# Reading a Binder's Interface, One Change at a Time

The target's His73 sits in a loop between Pro72 and Pro74, offering a ring to stack against and polar atoms to satisfy. In the starting design, two of the binder's tyrosines, Tyr17 and Tyr19, both rest on it. Around it lie the target's other contact areas: a loop with Ile39 and Trp40, another running from Ser64 through Val70, and helices carrying Phe99, His103 and Gln107.

The target is a HAD family hydrolase from Actinomycetes, and the binder is a 66-residue minibinder. Structures and outcomes alike come from computer prediction, not measurement, and may not reflect real binding.

Target sequence: MAAYRRFWEPHTITDPQVRPVWEGLRERGLRVGVLSNTIWSRDYHREIFERDGVLDLLDADLYSSEIDHVKPHPEAFRAICRALGVEPEAAVYVGDRMFEDVHGPQQVGMRAIWVPHSTLPENQKVEVTAVPDARAHELLDVLSVVDGWLADARG

Starting binder sequence: SLEDYRDWILLSIEFMYEYAGYHYFRLRFENGASLVIHASDDDIEDAYEELREFAEEYDGVELDLR

The two are predicted to dock like this:
């Protein structure tokens, strides 16, 4: 009985590193967005972010349940960049799947940071040869990666 | 797998687009869930059969397959 209920319930908490990472990105003058492949509505996800105290840190959010193109389709990434008001070449995507989160954003000129995840269902492993622009061991490492890229861009 | 969703009431299945050698489909459920799945071009005939079989377990499902 308990295993059956967990199977049908989605992940329901925000990673505790999300707040310091999103705050840190905003302190650096960067806008923060979410682009997520999910079966659930925007209101569902926003309710979780509000409960967990991070909704105010988002500048834009798009969910595959409510948009015409899903990751890794290029239009999904163009849509979030438009919603954030940034060019793809000035944006970074952070995710844990090589096809959707590394190959996908690189198609439109975004950089990709790969972050490990706990598990992937075997049937979601798509054979793709994409090389992320950086690898992080945890979400907090994103700030150090971005700092390096911001320093390189200064002339 | 589609087996994970057999307890929900399916409303529709629609073809979305082809991308990178895959066909993409959207399944909508009465509870508001919207699932996107994909099948490789090599498996597309089996994927169509699986989707039609899944939909046959429900009355009034709208199918908009390519």
């Amino acid at each position: 009985m308990a295993a059956y209920r967990r199977f049908w319930e989605p992940h329901t908490i925000t990673d505790p590193q999300v707040r310091p990472v999103w705050e840190g990105l905003r302190e650096r003058g960067l806008r923060v967005g979410v682009l997520s492949n999910t079966i659930w509505s925007r209101d569902y996800h926003r309710e979780i972010f509000e409960r967990d105290g991070v909704l105010d840190l988002l500048d834009a959010d798009l969910y595959s349940s409510e948009i015409d193109h899903v990751k890794p389709h290029p239009e999904a990434f163009r849509a979030i960049c438009r919603a954030l008001g940034v060019e793809p070449e000035a944006a970074v995507y952070v995710g844990d799947r090589m096809f959707e989160d590394v190959h996908g954003p690189q198609q439109v000129g975004m950089r990709a940071i790969w972050v490990p995840h706990s598990t992937l269902p075997e049937n979601q492993k798509v054979e793709v040869t994409a090389v992320p622009d950086a690898r992080a061991h945890e979400l907090l490492d994103v700030l150090s990666v971005v700092d390096g890229w911001l320093a390189d861009a200064r002339g | 797998s589609l087996e994970d969703y057999r307890d929900w009431i399916l409303l529709s299945i629609e073809f979305m687009y082809e991308y990178a050698g895959y066909h993409y489909f959207r399944l909508r459920f009465e509870n508001g869930a919207s699932l996107v799945i994909h099948a490789s071009d090599d498996d597309i005939e089996d994927a169509y059969e699986e989707l039609r079989e899944f939909a046959e377990e429900y009355d009034g499902v709208e199918l908009d397959l390519r």

The starting design is the first running best. Each variant is compared with the running best at that point, and replaces it only where the text says so.

## 1. p.Tyr19Asn

Tyr19, on the binder's first strand, packs on the target's Pro72, His73 and Pro74. Its side chain also hydrogen-bonds to the backbone of Pro72 and to His103 and Gln107. What happens if it becomes asparagine?

The modelled interface deteriorates, and the starting design remains the running best. Asn19 keeps only its packing on His73; the other contacts and all the hydrogen bonds are gone. A likely reason is size: asparagine is polar but much smaller, and has no aromatic ring.

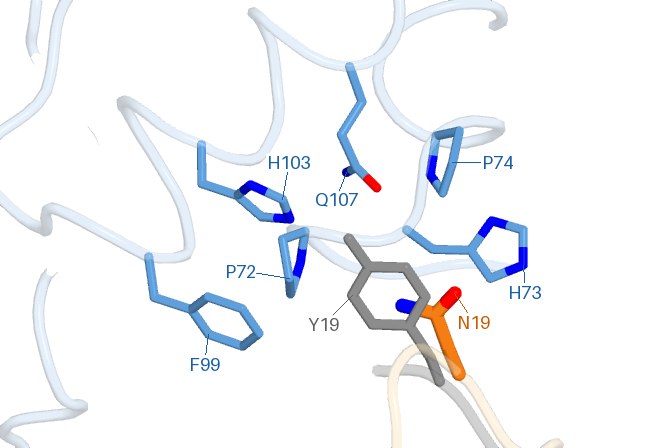
Close-up of p.Tyr19Asn, old side chain gray and new one orange, with the target's Pro72, His73, Pro74, Phe99, His103 and Gln107 in blue. Each close-up shows one of several predicted models, with close polar atoms joined by dashes; only those that persist from model to model count as bonds in the text.

## 2. p.Arg26Met

Arg26, on the second strand, reaches the target's Ser64–Ile67 loop, where its side chain hydrogen-bonds to the backbone of Ser64, Ser65 and Ile67. Can methionine stand in for it?

This variant comes out behind in the prediction and is not carried forward. Met26 only grazes Ser64, and the binder's Ser34 also loses its hydrogen bond to the backbone of Ser65. Methionine is long enough to be a fair swap in bulk, but it probably fails here because it lacks arginine's charge and hydrogen-bonding groups.

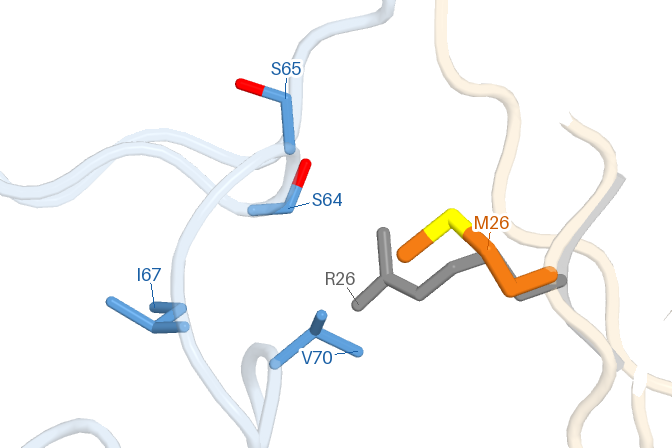
Close-up of p.Arg26Met with the target's Ser64, Ser65, Ile67 and Val70.

## 3. p.Tyr24Glu with p.Ser34Ala

Two changes arrive together. Tyr24, on the second strand, packs on the target's Val70. Ser34, on the third, pairs backbone to backbone with Ile39, and its side chain packs on Ser65 and bonds to that residue's backbone. How does the pair fare?

It is expected to hurt, so the running best stands. Glu24 has no lasting contact with the target. Ala34 keeps the backbone pairing and the packing but loses the side-chain hydrogen bond. Elsewhere, Tyr19 loses its bonds to Pro72 and His103, and Arg26 its bond to Ser65. A charged side chain is probably a poor match for Val70, though the two changes cannot be judged separately.

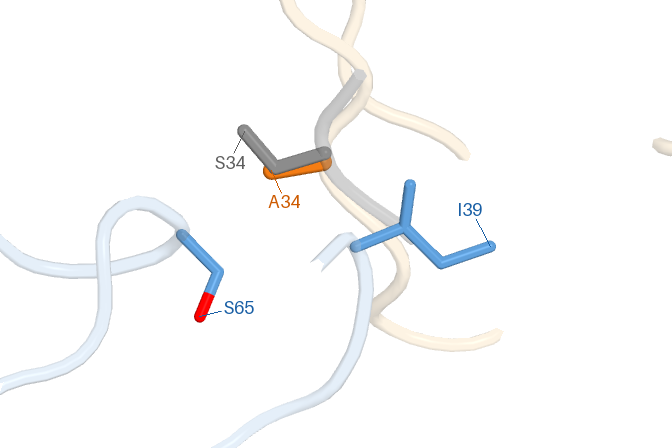
Close-up of p.Ser34Ala with the target's Ile39 and Ser65.

## 4. p.Glu56Ala

Glu56 lies on the binder's helix, without a steady contact to the target. Does removing its charge matter?

Hardly: the modelled interaction stays about as strong as before, and the running best is kept. Ala56 does not touch the target either. The one recorded difference is at a distance, where Tyr19 loses its hydrogen bond to His103. A surface position away from the interface would be expected to tolerate such a change.

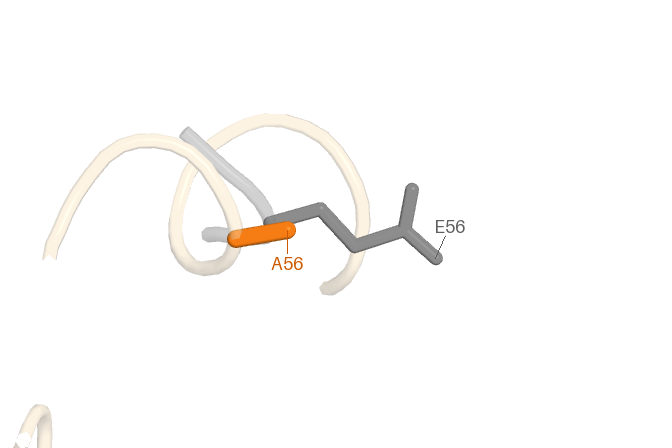
Close-up of p.Glu56Ala, where no target residue is close enough to be drawn.

## 5. p.Asp7Glu with p.Val36Leu

Asp7 is in a loop and makes no steady contact with the target. Val36, on the third strand, packs on the target's Val70. What do two such conservative changes do?

The prediction barely separates this variant from the running best, which stays in place. Leu36 still packs on Val70, as one greasy side chain replacing another plausibly would, and Glu7 remains out of contact. The binder does settle in a somewhat different position: Arg28 gains a hydrogen bond to the backbone of Ser65, while Arg26 and Ser34 lose theirs and Tyr24 no longer packs on Val70.

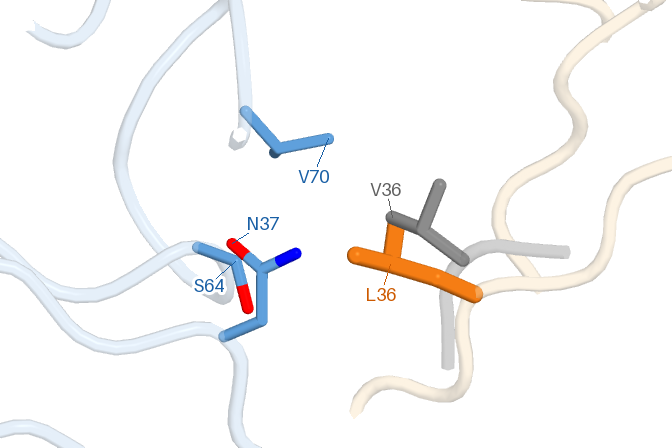
Close-up of p.Val36Leu with the target's Asn37, Ser64 and Val70.

## 6. p.Tyr5Ile with p.Ala20Gln

Tyr5, in a loop, brushes the target's Ile39. Ala20, in the turn after the first strand, lightly touches Phe99. Would a longer, polar residue at 20 help, alongside isoleucine at 5?

The modelled interaction gets weaker, and neither change is kept. Gln20 does form hydrogen bonds to the target's His103 and Gln107, but Ile5 loses touch with Ile39 and the binder shifts. Tyr19 gives up its bond to His103, and Arg26 and Ser34 give up theirs to the backbone of Ser65. The new bonds may simply not repay those lost.

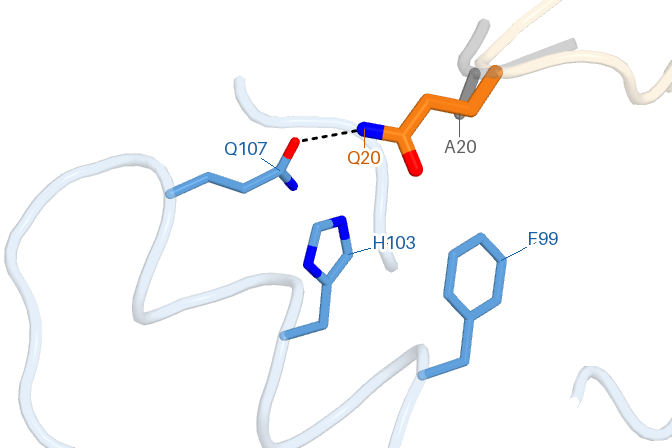
Close-up of p.Ala20Gln with the target's Phe99, His103 and Gln107.

## 7. p.Tyr17Ala

Tyr17, on the first strand, packs on the target's His69 and His73, and its side chain hydrogen-bonds to the backbone of Val70. What if it is cut back to alanine?

The modelled interface deteriorates badly, and the running best is untouched. The model no longer places the binder with any confidence, so contacts for Ala17 cannot be read. Losing a large aromatic side chain between two histidines is a reasonable explanation.

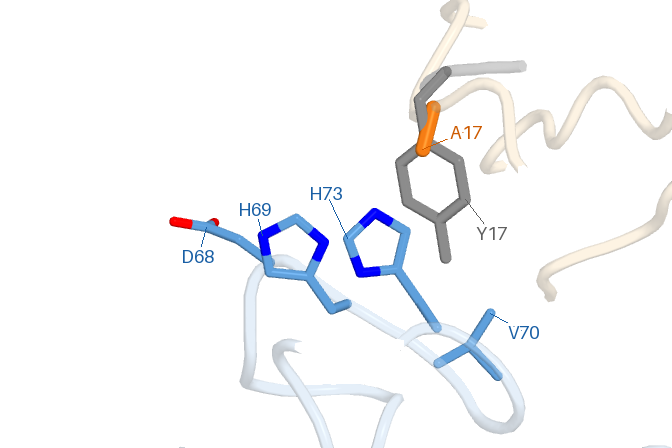
Close-up of p.Tyr17Ala with the target's Asp68, His69, Val70 and His73.

## 8. p.Tyr17Phe with p.Ala33Leu

Here position 17 keeps its ring but loses its hydroxyl, while Ala33, a small third-strand residue packing on the target's Ile39 and Trp40, becomes leucine. Which way does the balance tip?

This variant comes out ahead in the prediction and becomes the new running best. Phe17 gives up the hydrogen bond to Val70's backbone but now packs on Val70 as well as on His69 and His73. Leu33 packs on Trp40. Tyr19 loses its bonds to Pro72 and Gln107 while gaining packing on Phe99 and His103, and Ala20 now packs on Phe99. More nonpolar contact may outweigh the lost bonds, but the gain belongs to the pair.

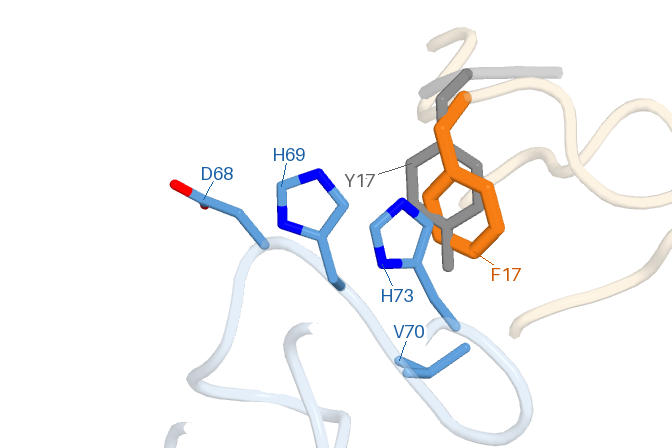
Close-up of p.Tyr17Phe with the target's Asp68, His69, Val70 and His73.

## 9. p.Tyr5Trp with p.Leu35Ile

Tyr5 and the third-strand residue Leu35 both touch the target's Ile39 only lightly. Does reshaping the two improve the fit?

It is expected to hurt, and the running best does not change. Ile35 now packs on Ile39, as does the binder's Leu2, but Trp5 has no steady contact. The binder also moves, costing Trp8 its packing on Ile39 and Ser34 its backbone pairing with the same residue. That lost pairing may matter more than the added packing.

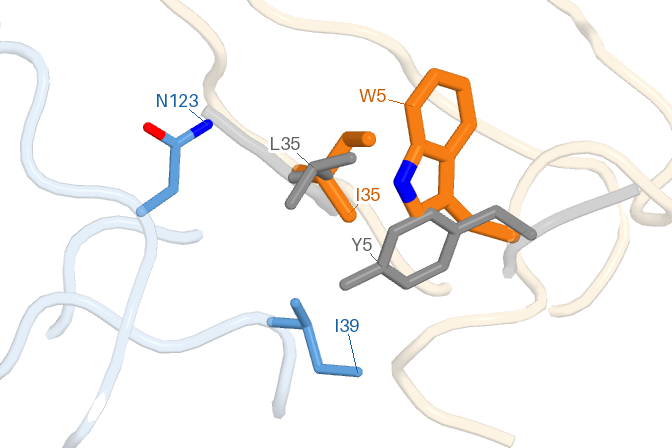
Close-up of p.Leu35Ile and p.Tyr5Trp with the target's Ile39 and Asn123.

## 10. p.Tyr22Ser

Tyr22, on the second strand, packs on the target's Val126. Can a small polar serine replace it?

The modelled interaction becomes much weaker, so Tyr22 stays. Ser22 has no lasting contact with the target. Ala20 and Tyr19 lose their packing on Phe99 and His103 respectively, and the backbone of His38 loses its hydrogen bond to Gln124. Tyr19 does gain a bond to Gln107 and packs on it. Serine is probably too small to fill the tyrosine's place.

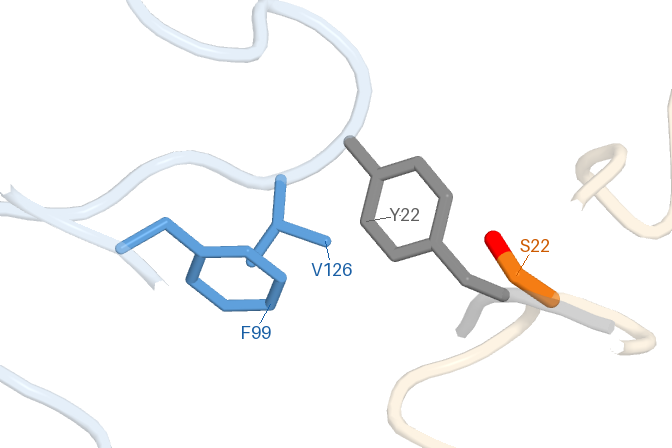
Close-up of p.Tyr22Ser with the target's Phe99 and Val126.

## 11. p.Tyr24Glu with p.Arg26Tyr

Tyr24 now skims the target's Val70, Lys71, Pro72 and Phe99, while Arg26 hydrogen-bonds to the backbone of Ser64 and Ile67. What happens when both are replaced?

The variant falls far behind in the prediction and is dropped. The model gives no trustworthy placement, so the new side chains' contacts are unknown. Removing arginine's positive charge and adding a negative one next door is a plausible cause, but the two effects cannot be untangled.

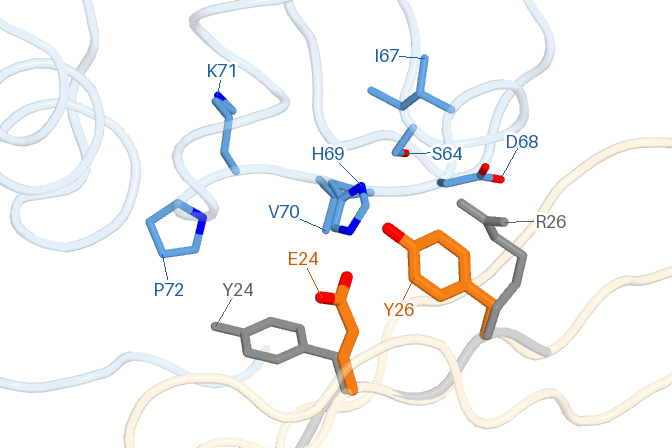
Close-up of p.Arg26Tyr and p.Tyr24Glu, laid onto the earlier design's pose, with the target's Ser64, Ile67, Asp68, His69, Val70, Lys71 and Pro72.

## 12. p.Tyr5Glu with p.Tyr24Met

Position 24 can also be made nonpolar without being aromatic. Does methionine serve there, with glutamate at 5?

This pair is expected to hurt a great deal, and the running best survives. Met24 still grazes Val70, Lys71 and Pro72 but not Phe99, and Glu5 loses Tyr5's light touch on Ile39. As the binder shifts, Leu2 packs on the target's Tyr44, Met16 on Val70 and Leu33 on Ile39. These gains leave the size of the drop unexplained.

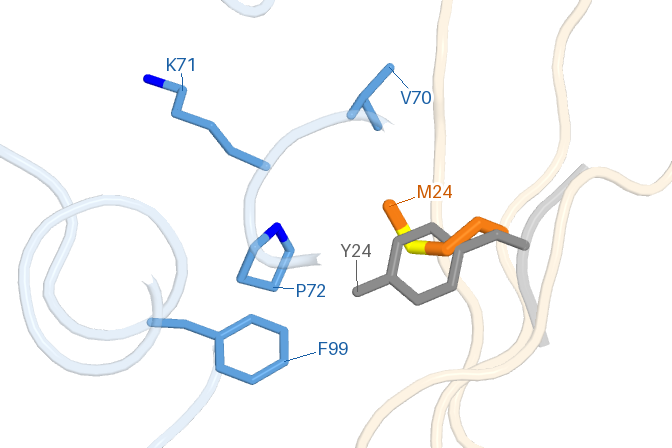
Close-up of p.Tyr24Met with the target's Val70, Lys71, Pro72 and Phe99.

## 13. p.Arg28Tyr

Arg28, on the second strand, hydrogen-bonds through its side chain to the backbone of the target's Ser65. Can tyrosine do the same job?

It seems so: the modelled interface is essentially unchanged, and the running best is retained. Tyr28 makes the same hydrogen bond, and Ser34 gains packing on Ser65. The bond itself may count for more here than a positive charge.

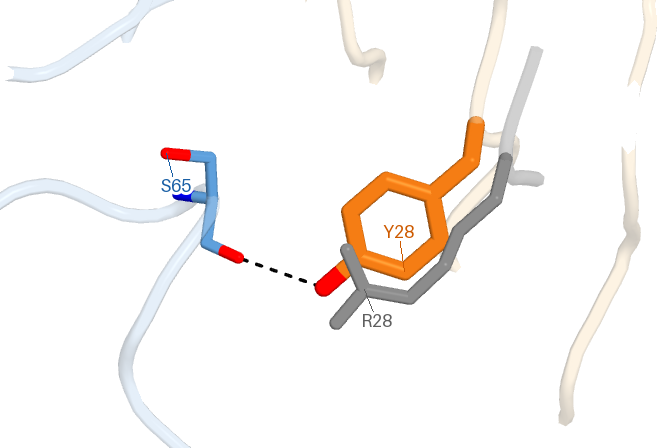
Close-up of p.Arg28Tyr with the target's Ser65.

## 14. p.Tyr19Ile with p.Arg26Val

Tyr19 now packs on the target's Pro72, His73, Pro74, Phe99 and His103 and bonds to His103. Arg26 holds the backbone of Ser64 and Ile67. Can two branched, nonpolar residues take over?

The modelled interface deteriorates sharply, and both originals remain. No reliable pose emerges, so there are no new contacts to compare. Neither isoleucine nor valine can form side-chain hydrogen bonds, which may be the trouble, though the shares of blame are unknown.

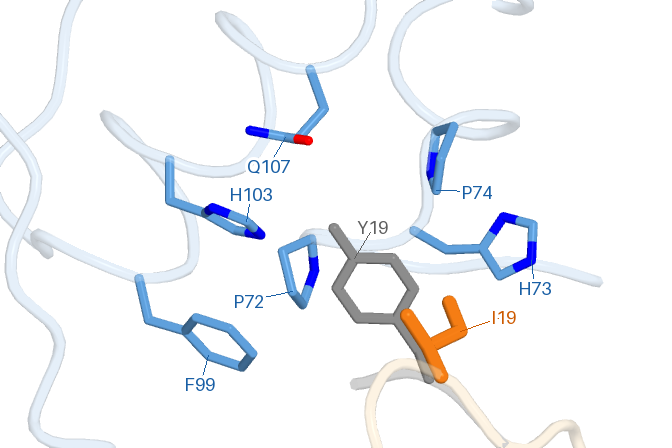
Close-up of p.Tyr19Ile, laid onto the earlier design's pose, with the target's Pro72, His73, Pro74, Phe99, His103 and Gln107.

## 15. p.Gly32Asp

Gly32, in the loop before the third strand, lightly touches the target's Ile39 and Ser41. What does a negatively charged side chain do there?

The modelled interaction gets stronger, and this variant becomes the running best. Asp32 makes the same light touches and adds one on Trp40. So small a difference does not really explain the gain. Aspartate is less flexible than glycine, which could help steady the loop, but that is only a guess.

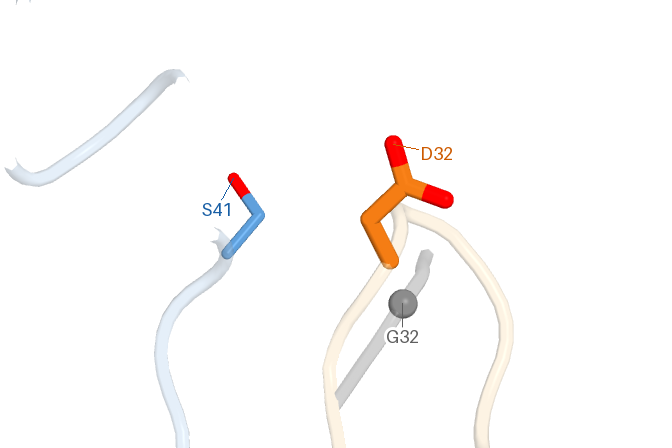
Close-up of p.Gly32Asp with the target's Ser41.

## 16. p.Arg28Lys with p.Leu33Ala

This pair keeps the charge at 28 and returns position 33 to alanine. Is either property enough?

The variant comes out behind in the prediction and is set aside. Lys28 makes no steady contact, losing the bond to Ser65's backbone. Ala33 still packs on Trp40, joined there by Trp8, and Ser34 packs on Ser65. Charge alone apparently does not secure the bond at 28, and alanine offers less nonpolar surface at 33; either could contribute.

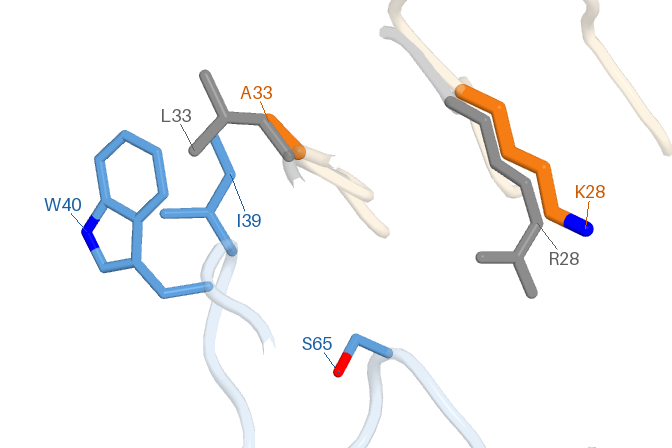
Close-up of p.Leu33Ala and p.Arg28Lys with the target's Ile39, Trp40 and Ser65.

## 17. p.Phe17Tyr with p.Leu35Phe

Now the hydroxyl returns at 17, and Leu35 gains an aromatic ring. Do more bonds and more bulk add up?

The modelled interaction weakens greatly, leaving the running best in place. Tyr17 regains its hydrogen bond to Val70's backbone but not the packing on Val70. Phe35 packs firmly on Ile39, and Tyr19 recovers bonds to Pro72 and Gln107, while Tyr24 loses its packing on Pro72. Contact gains alone cannot account for this result; the larger ring at 35 may fit poorly.

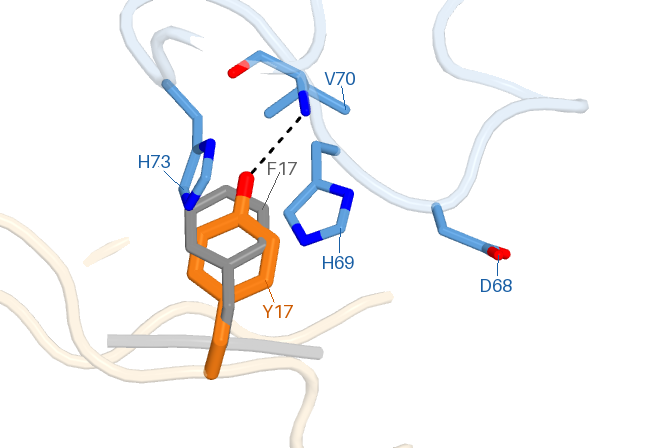
Close-up of p.Phe17Tyr with the target's Asp68, His69, Val70 and His73.

## 18. p.Phe17Gln

Glutamine can hydrogen-bond but has no ring. Is that enough at position 17?

No: the modelled interface becomes far worse, and Phe17 is kept. Gln17 packs on His69 and His73 and bonds to Val70's backbone, much as tyrosine does. Met16 gains packing on His69 and Val70, and Tyr24 trades Pro72 for Val70. What is missing is the aromatic ring, the likeliest reason for the drop.

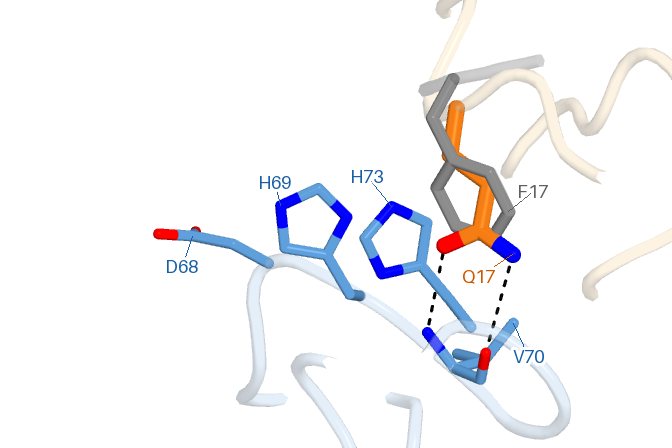
Close-up of p.Phe17Gln with the target's Asp68, His69, Val70 and His73.

## The design that leads

The overall best is the p.Gly32Asp variant, which also carries p.Tyr17Phe and p.Ala33Leu. It is predicted to be better than the starting design, with a confidently modelled interface.

Final binder sequence: SLEDYRDWILLSIEFMFEYAGYHYFRLRFENDLSLVIHASDDDIEDAYEELREFAEEYDGVELDLR

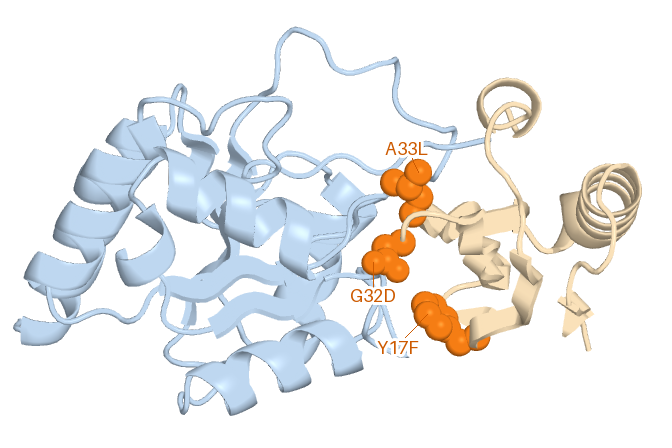
The whole final complex, target pale blue and binder pale orange, with the side chains that differ from the start as orange spheres.

## What this target wants from a binder

The predictions favor an aromatic residue at 17, against the target's His69, Val70 and His73. Alanine and glutamine each fail there alone, and glutamine fails despite its hydrogen bond. Phenylalanine looks preferable to tyrosine, but that comparison always involves a second change.

Position 19 favors tyrosine, which combines broad packing around His73 with hydrogen bonding; asparagine is too little. Position 22 favors a large side chain such as tyrosine near Phe99 and Val126, not serine. Position 26 favors arginine, whose side chain bonds to the backbone of the Ser64–Ile67 loop. At 28, arginine and tyrosine both make such a bond and fare alike.

Other lessons are less certain. Leucine at 33, against Trp40, appears only in a winning pair, and its loss only in a losing one. Tyrosine at 24 is replaced only in losing pairs. Aspartate at 32 helps by itself, for reasons the contacts leave open.

What to avoid, then, is trimming the aromatic residues around His73 and Phe99, or giving up arginine at 26 for a side chain that cannot bond to the loop. Nor should new contacts be trusted by themselves: several variants gain some and still fall behind.